Scientist: A phenylalanine stands out on a long helix of this target, a YbaB/EbfC family nucleoid-associated protein from Streptosporangiaceae, where both helices of the starting 63-residue minibinder meet it.

The target sequence is: MPFDPAKIDLADLDRIRDEAQQTMRRLSGAEGELSSVQGVGSGASGLITVLTDGAGRVTKIDLNPRVTRLDSPTLAEELLRAIGTAQDEAARRTQELLENALGGQLPQQMFDPDRIEALLAESDASFAAFINEKTRRMGIDGGR

The starting binder is: RRRLSRRERREIRQMYAAIEAQFLRYAPLAEILRLLGSSDRGDRILEKASRRARSAFRRVRRL

The two are predicted to dock like this:
Amino acid sequence: MPFDPAKIDLADLDRIRDEAQQTMRRLSGAEGELSSVQGVGSGASGLITVLTDGAGRVTKIDLNPRVTRLDSPTLAEELLRAIGTAQDEAARRTQELLENALGGQLPQQMFDPDRIEALLAESDASFAAFINEKTRRMGIDGGR
Amino acid sequence: RRRLSRRERREIRQMYAAIEAQFLRYAPLAEILRLLGSSDRGDRILEKASRRARSAFRRVRRL
Repeated sequence: MPFDPAKIDLADLDRIRDEAQQTMRRLSGAEGELSSVQGVGSGASGLITVLTDGAGRVTKIDLNPRVTRLDSPTLAEELLRAIGTAQDEAARRTQELLENALGGQLPQQMFDPDRIEALLAESDASFAAFINEKTRRMGIDGGR
Repeated sequence: RRRLSRRERREIRQMYAAIEAQFLRYAPLAEILRLLGSSDRGDRILEKASRRARSAFRRVRRL
């Protein structure tokens, strides 16, 4: 959630600091489980198996020798499907672990990377505007 | 060099508090981004937030 910098006082700052520290401790505590997340996908009726890590990076492709009986376009399609399935599973498990670790501290939609970046960009713009206005009023004649 | 009024001191304290609060909101969200699938993405966000906090801090200190 974007915060309003004009509404922060010292008592709020202590609470915000404590909440941020608690969130970081919970993320740190979940890191071991997150680092062990894998995604698994299969294709070509089990002749293709793909593994990913929790970030969705492909770490293993296991091809049964019989996959060479497929024509090249079919093999490529089945491999892409297996990769996609593995990546989707890794993302699901990662999101599930984060939701479990942080369930009451952040809104659930904050586990979408694009939405997080949009929120940070909006918050950064509001913050910059606040600091610019305050420093302008204090450091320069008010004739701006 | 000139002395600051009580109002001006309060405004400066509020600006320091806002700088810290902004960084404190960035750090956990940047870490979530890193864990969700891109350590590079999260690292860049945290580095950017750190640079902006230092820049804002220097600007307020000059008042």

Colleague: That is target F127, in a site that mixes hydrophobic surface with charged patches. The structures and the effects on binding are all computed judgments about a modelled interface, and none is measured.

Scientist: Is E31M, in the binder's first helix, expected to be affinity-enhancing or affinity-reducing?

Colleague: Expected to be neither, so the parent sequence, our best so far, stays. Methionine lies against target M24 and L27 just as glutamate does, which suggests that this contact doesn't need the negative charge.

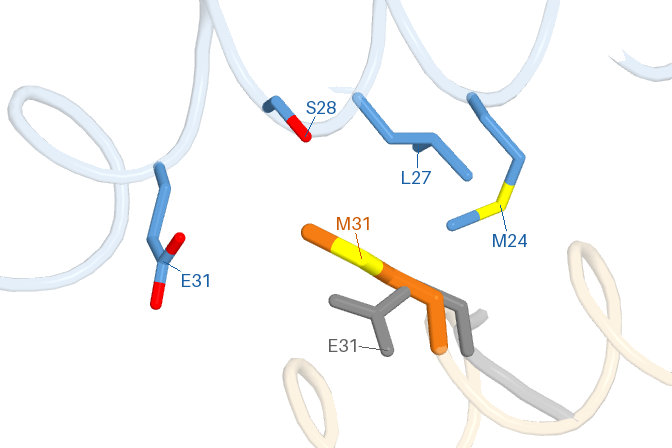
E31M is shown with the old side chain gray, the new one orange, and target M24, L27, S28 and E31 blue. In every panel, a dashed line is a polar contact in that particular model; the text goes by what most predictions agree on, which may be fewer bonds.

Scientist: Weaker or stronger: the binder with A18R+R25H?

Colleague: Weaker, by prediction. In the parent's first helix, A18 touches target P5 and F130, while R25 rests on target F3 and hydrogen-bonds to the backbone of M1. The variant can't be placed reliably, so no new contacts explain the loss, and neither substitution can be singled out.

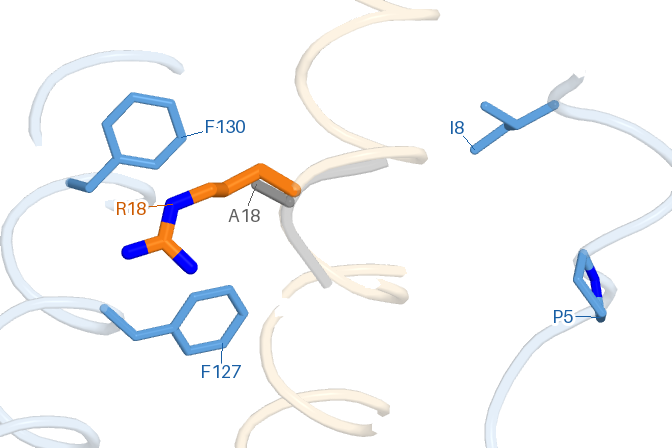
Binder A18R is shown with target P5, I8, F127 and F130.

Scientist: How would G37L change the interaction with the target?

Colleague: It likely wouldn't change the predicted binding. This glycine, in the binder's loop, only grazes target A55. Leucine reaches target P113, but other contacts disappear, including binder Y26's hydrogen bond to target D124. Gains and losses may cancel, and the glycine stays.

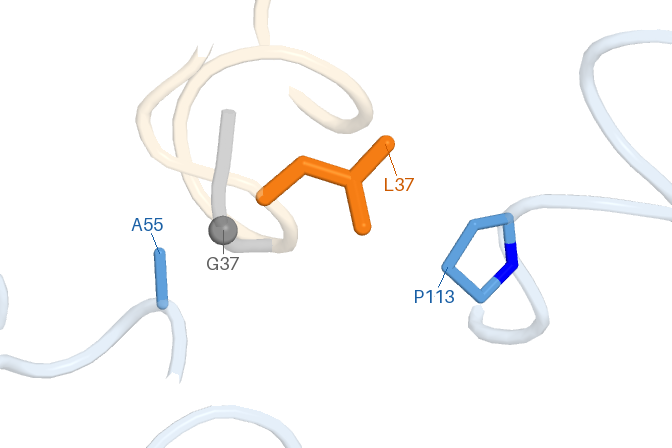
Binder G37L appears with target A55 and P113.

Scientist: Is R34N+R41N expected to enhance or reduce affinity?

Colleague: Expected to reduce it. Binder R34 forms a salt bridge with target E31, and binder R41, on the second helix, bridges to target D114 and E117 while touching P113. The variant has no dependable modelled position. Short, neutral asparagines cannot form salt bridges, a plausible cause, though their separate effects are unknown.

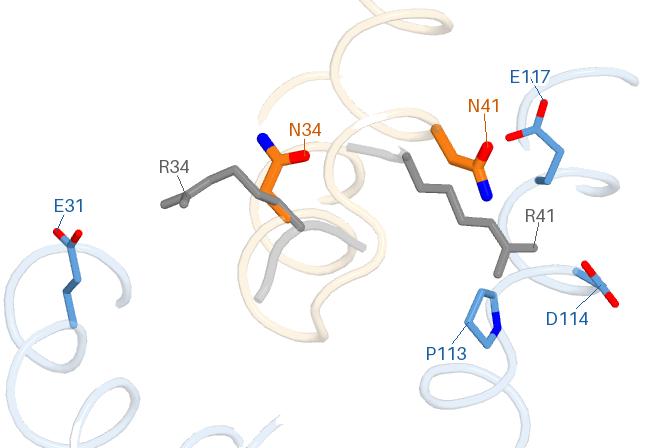
Binder R34N+R41N is shown with target E31, P113, D114 and E117.

Scientist: Weaker or stronger with Q14D+A17I?

Colleague: Predicted stronger, and this becomes the parent sequence. On the first helix, Q14 only brushes target I8, whereas aspartate forms a salt bridge with target K134. Binder A17 hardly reaches target I8, L10 and L13, whereas isoleucine settles against that hydrophobic cluster. Contacts shift elsewhere too: binder E11 gains a salt bridge to target R137, and binder R34 loses its own. Either substitution, or both, could supply the benefit.

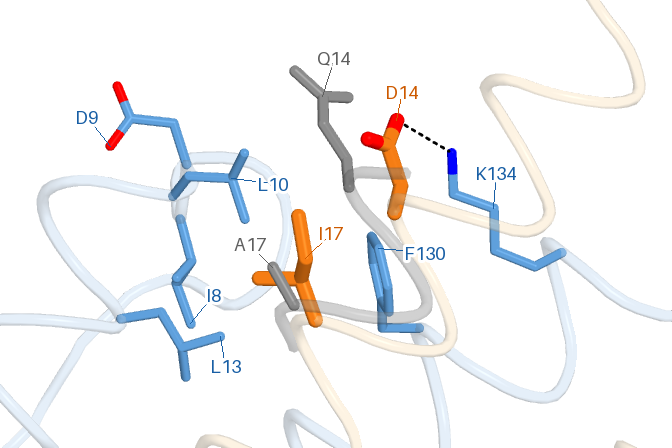
Binder Q14D+A17I appears with target I8, D9, L10, L13, F130 and K134.

Scientist: How would D14E+I17V change the interaction?

Colleague: It would weaken it, according to the prediction. Glutamate keeps the bridge to target K134 and valine still meets target I8, L10 and L13, though binder L24 leaves target A20. The smaller valine may fill the patch less well, or the longer glutamate may pair less favorably, but the contacts don't settle it.

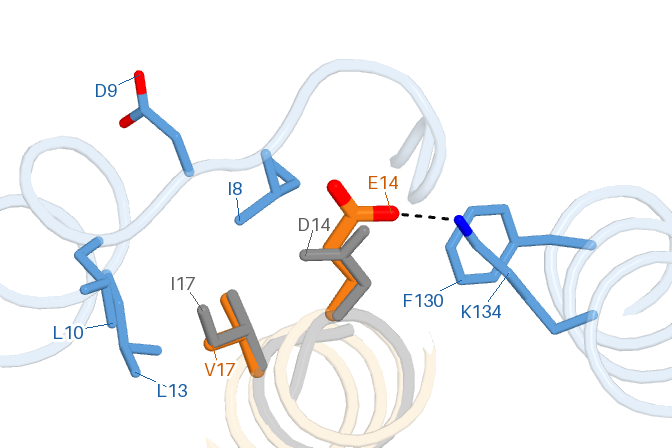
Binder D14E+I17V appears with target I8, D9, L10, L13, F130 and K134.

Scientist: Is A18M expected to be affinity-enhancing or affinity-reducing?

Colleague: Expected to be strongly reducing. In the current parent sequence, A18 sits against the rings of target F127 and F130. With methionine, no trustworthy arrangement of the complex emerges. My inference is that the helix lies too close to those rings for a long side chain.

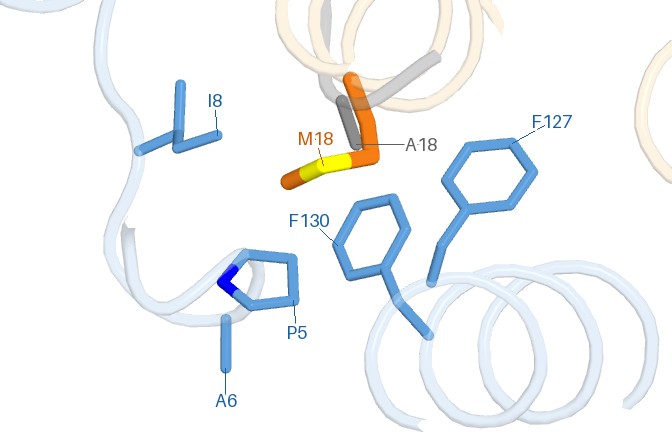
Binder A18M is shown with target P5, A6, I8, F127 and F130.

Scientist: Weaker or stronger: the binder with A18Y?

Colleague: Far weaker, as modelled. Tyrosine keeps alanine's contacts with target F127 and F130 and adds F3, P5 and I8, while binder Y26 loses its packing against target D124. Touching more residues need not mean fitting better, and the bulky ring may disturb how the helix sits.

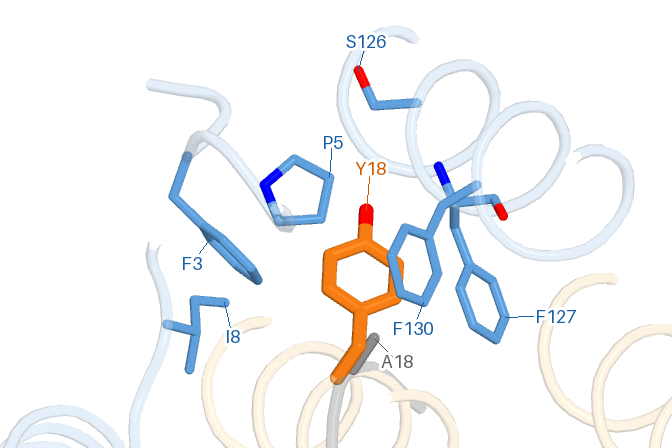
Binder A18Y is shown with target F3, P5, I8, S126, F127 and F130.

Scientist: What would A21P+R25I do to the interaction?

Colleague: It is predicted to weaken it greatly. Binder A21 touches target I8, and binder R25 lies along target M1, P2 and F3, with a hydrogen bond to the M1 backbone. The variant's placement is uncertain. Proline tends to disrupt a helix, and isoleucine's side chain cannot hydrogen-bond, so either could contribute.

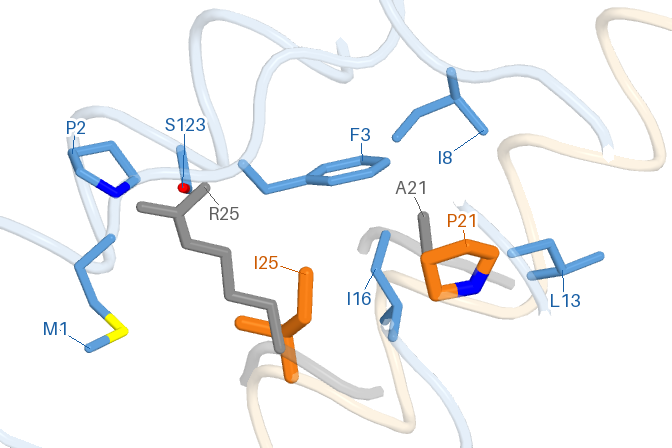
Binder A21P+R25I appears with target M1, P2, F3, I8, L13, I16 and S123.

Scientist: Should we expect A56Q to enhance affinity or reduce it?

Colleague: It is expected to reduce it. This second-helix alanine scarcely reaches target I131. Glutamine makes fuller contact there, but binder R52 loses target A128 and binder L24 loses target A20. A polar amide may be a poor partner for that hydrophobic side chain.

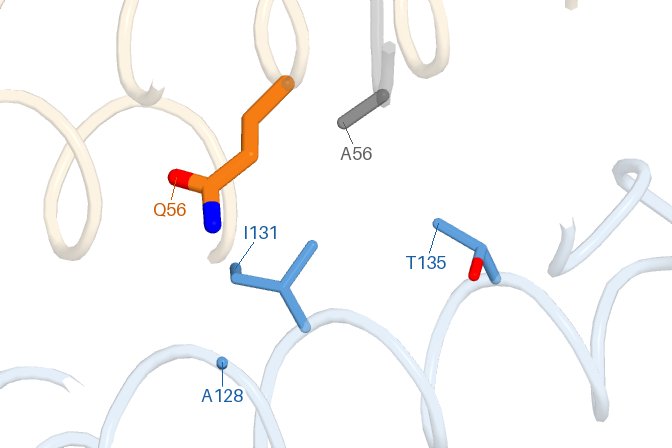
Binder A56Q is shown with target A128, I131 and T135.

Scientist: Weaker or stronger with E31R?

Colleague: Predicted weaker. Arginine retains the contacts with target M24 and L27 and adds a salt bridge to the target's own E31. Elsewhere, however, binder K48 loses its bridge to target D124, and binder I19 leaves target I131. Those losses may outweigh an attractive local charge pair.

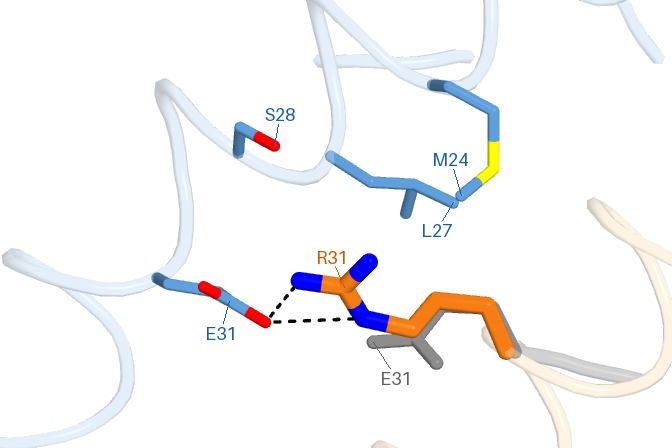
Binder E31R is shown with target M24, L27, S28 and E31.

Scientist: How would L63W, at the binder's C-terminus, change the interaction?

Colleague: It would weaken the modelled binding. Leucine rests on target M138, and tryptophan extends that contact to G139 and I140. The contacts offer no clear reason for the decline.

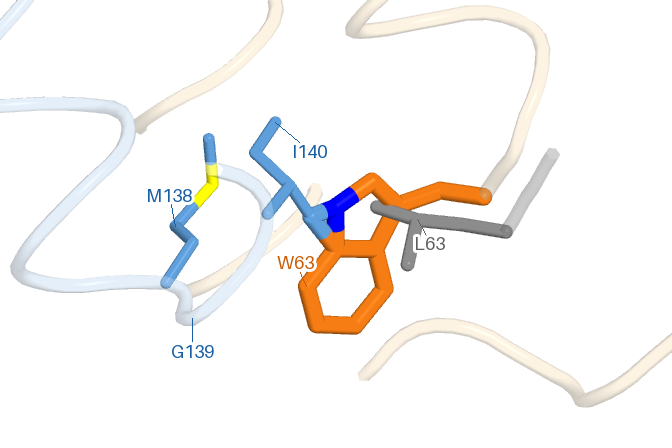
Binder L63W appears with target M138, G139 and I140.

Scientist: Is P28M expected to be affinity-enhancing or affinity-reducing?

Colleague: Expected to be reducing. This first-helix proline nestles against target A20, T23 and M24. Methionine keeps only T23, and binder I32 loses target L27. The compact ring seems to suit this surface, or to shape the helix usefully, so a helical proline isn't automatically a defect.

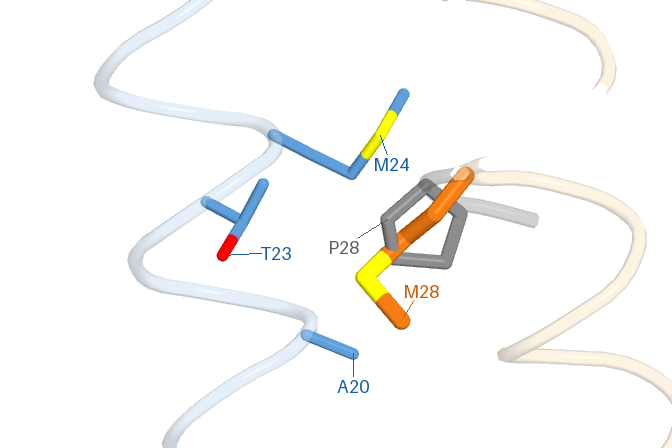
Binder P28M is shown with target A20, T23 and M24.

Scientist: Weaker or stronger: the binder with A18W+A56M?

Colleague: Much weaker in the prediction. The parent's A18 lies against target F127 and F130, and its A56 skims target I131, but neither replacement can be located with confidence. Crowding at binder position 18 would fit the earlier variants, although the methionine may also contribute.

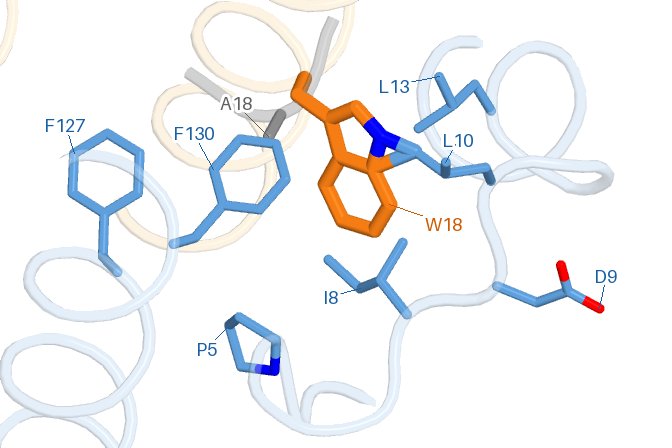
Binder A18W is shown with target P5, I8, D9, L10, L13, F127 and F130.

Scientist: How would L29M change the interaction?

Colleague: It would strengthen it, by prediction, and it joins the parent sequence. This first-helix leucine contacts target L120, and methionine keeps that while reaching target M110. Binder L36 also picks up target T94. A flexible, unbranched side chain may follow this hydrophobic surface more easily.

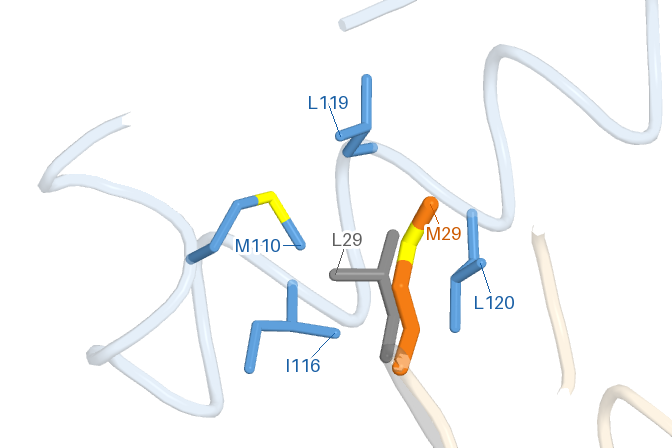
Binder L29M appears with target M110, I116, L119 and L120.

Scientist: Is R41Q+R44E expected to enhance or reduce affinity?

Colleague: Expected to reduce it sharply. On the second helix, R41 forms salt bridges with target D114 and E117 and hydrogen-bonds to the P113 backbone, while binder R44 also pairs with E117. Glutamine only touches and hydrogen-bonds to E117, and the new glutamate finds no lasting partner. This acidic patch probably favors positive charge, though the pair can't tell us which arginine matters more.

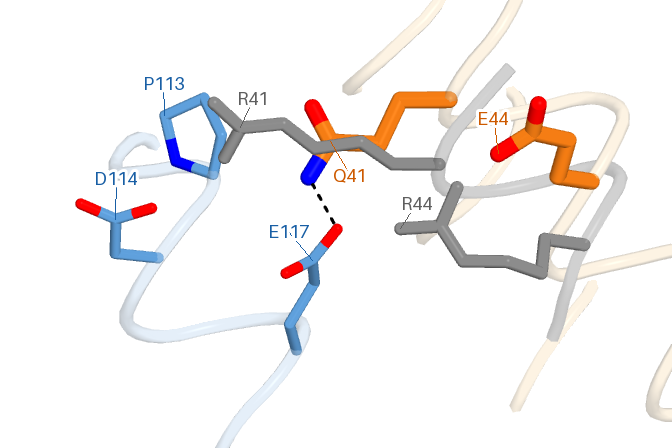
Binder R41Q+R44E is shown with target P113, D114 and E117.

Scientist: Weaker or stronger with R25F?

Colleague: Predicted stronger, so it is carried forward. In the parent sequence, R25 touches target F3 and I16 but sits near the positive charge of target R15. Phenylalanine keeps F3 and lies against target L119, L120 and S123. Less repulsion and better hydrophobic packing could both help, even though binder D14 loses its bridge to target K134.

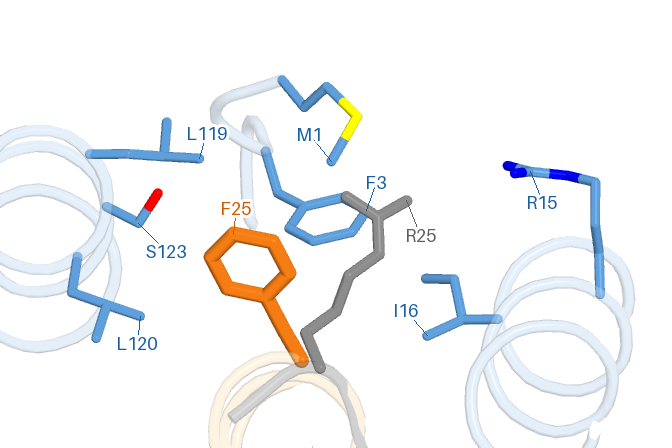
Binder R25F appears with target M1, F3, R15, I16, L119, L120 and S123.

Scientist: Which design comes out best overall?

Colleague: The one carrying Q14D+A17I+R25F+L29M. It is predicted to bind far better than the starting design, and its interface is modelled with confidence.

Its sequence is: RRRLSRRERREIRDMYIAIEAQFLFYAPMAEILRLLGSSDRGDRILEKASRRARSAFRRVRRL

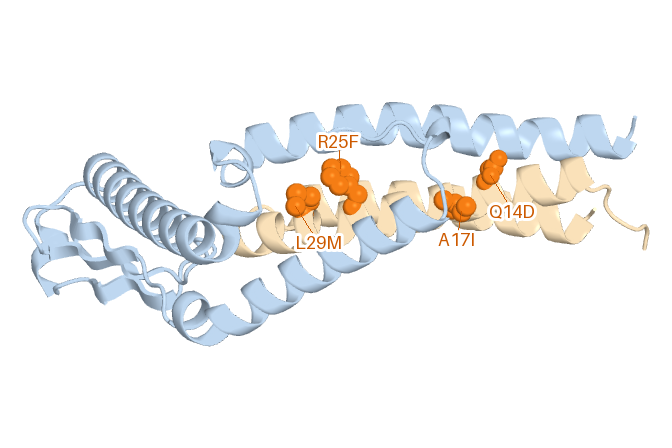
The whole final complex is shown with the target pale blue, the binder pale orange, and side chains that differ from the start as orange spheres.

Scientist: So what does this target want from a binder?

Colleague: The predictions favor a largely hydrophobic face on the first helix, sized to each patch. Binder I17 meets target I8, L10 and L13, aromatic F25 meets target F3, L119 and L120, and flexible M29 meets target L106, I116 and L120 in the final complex. Binder L24, I32, L33 and L36 extend that face, though no variant tests them. Compact residues are favored at binder A18, against target F127 and F130, and at binder P28, against target A20, T23 and M24.

Around that face, they favor complementary charge, notably binder R41 beside target D114 and E117. The final complex also pairs binder K48 and R52 with target D124, binder E11 with target K134 and R137, and binder E20 with target R17.

They most strongly disfavor bulk at binder position 18, replacing the arginines at 41 and 44 with neutral and acidic residues, and the combination A21P+R25I. E31R, A56Q and L63W also lower predicted affinity despite adding contacts, so extra contact alone is a poor reason to enlarge a side chain here.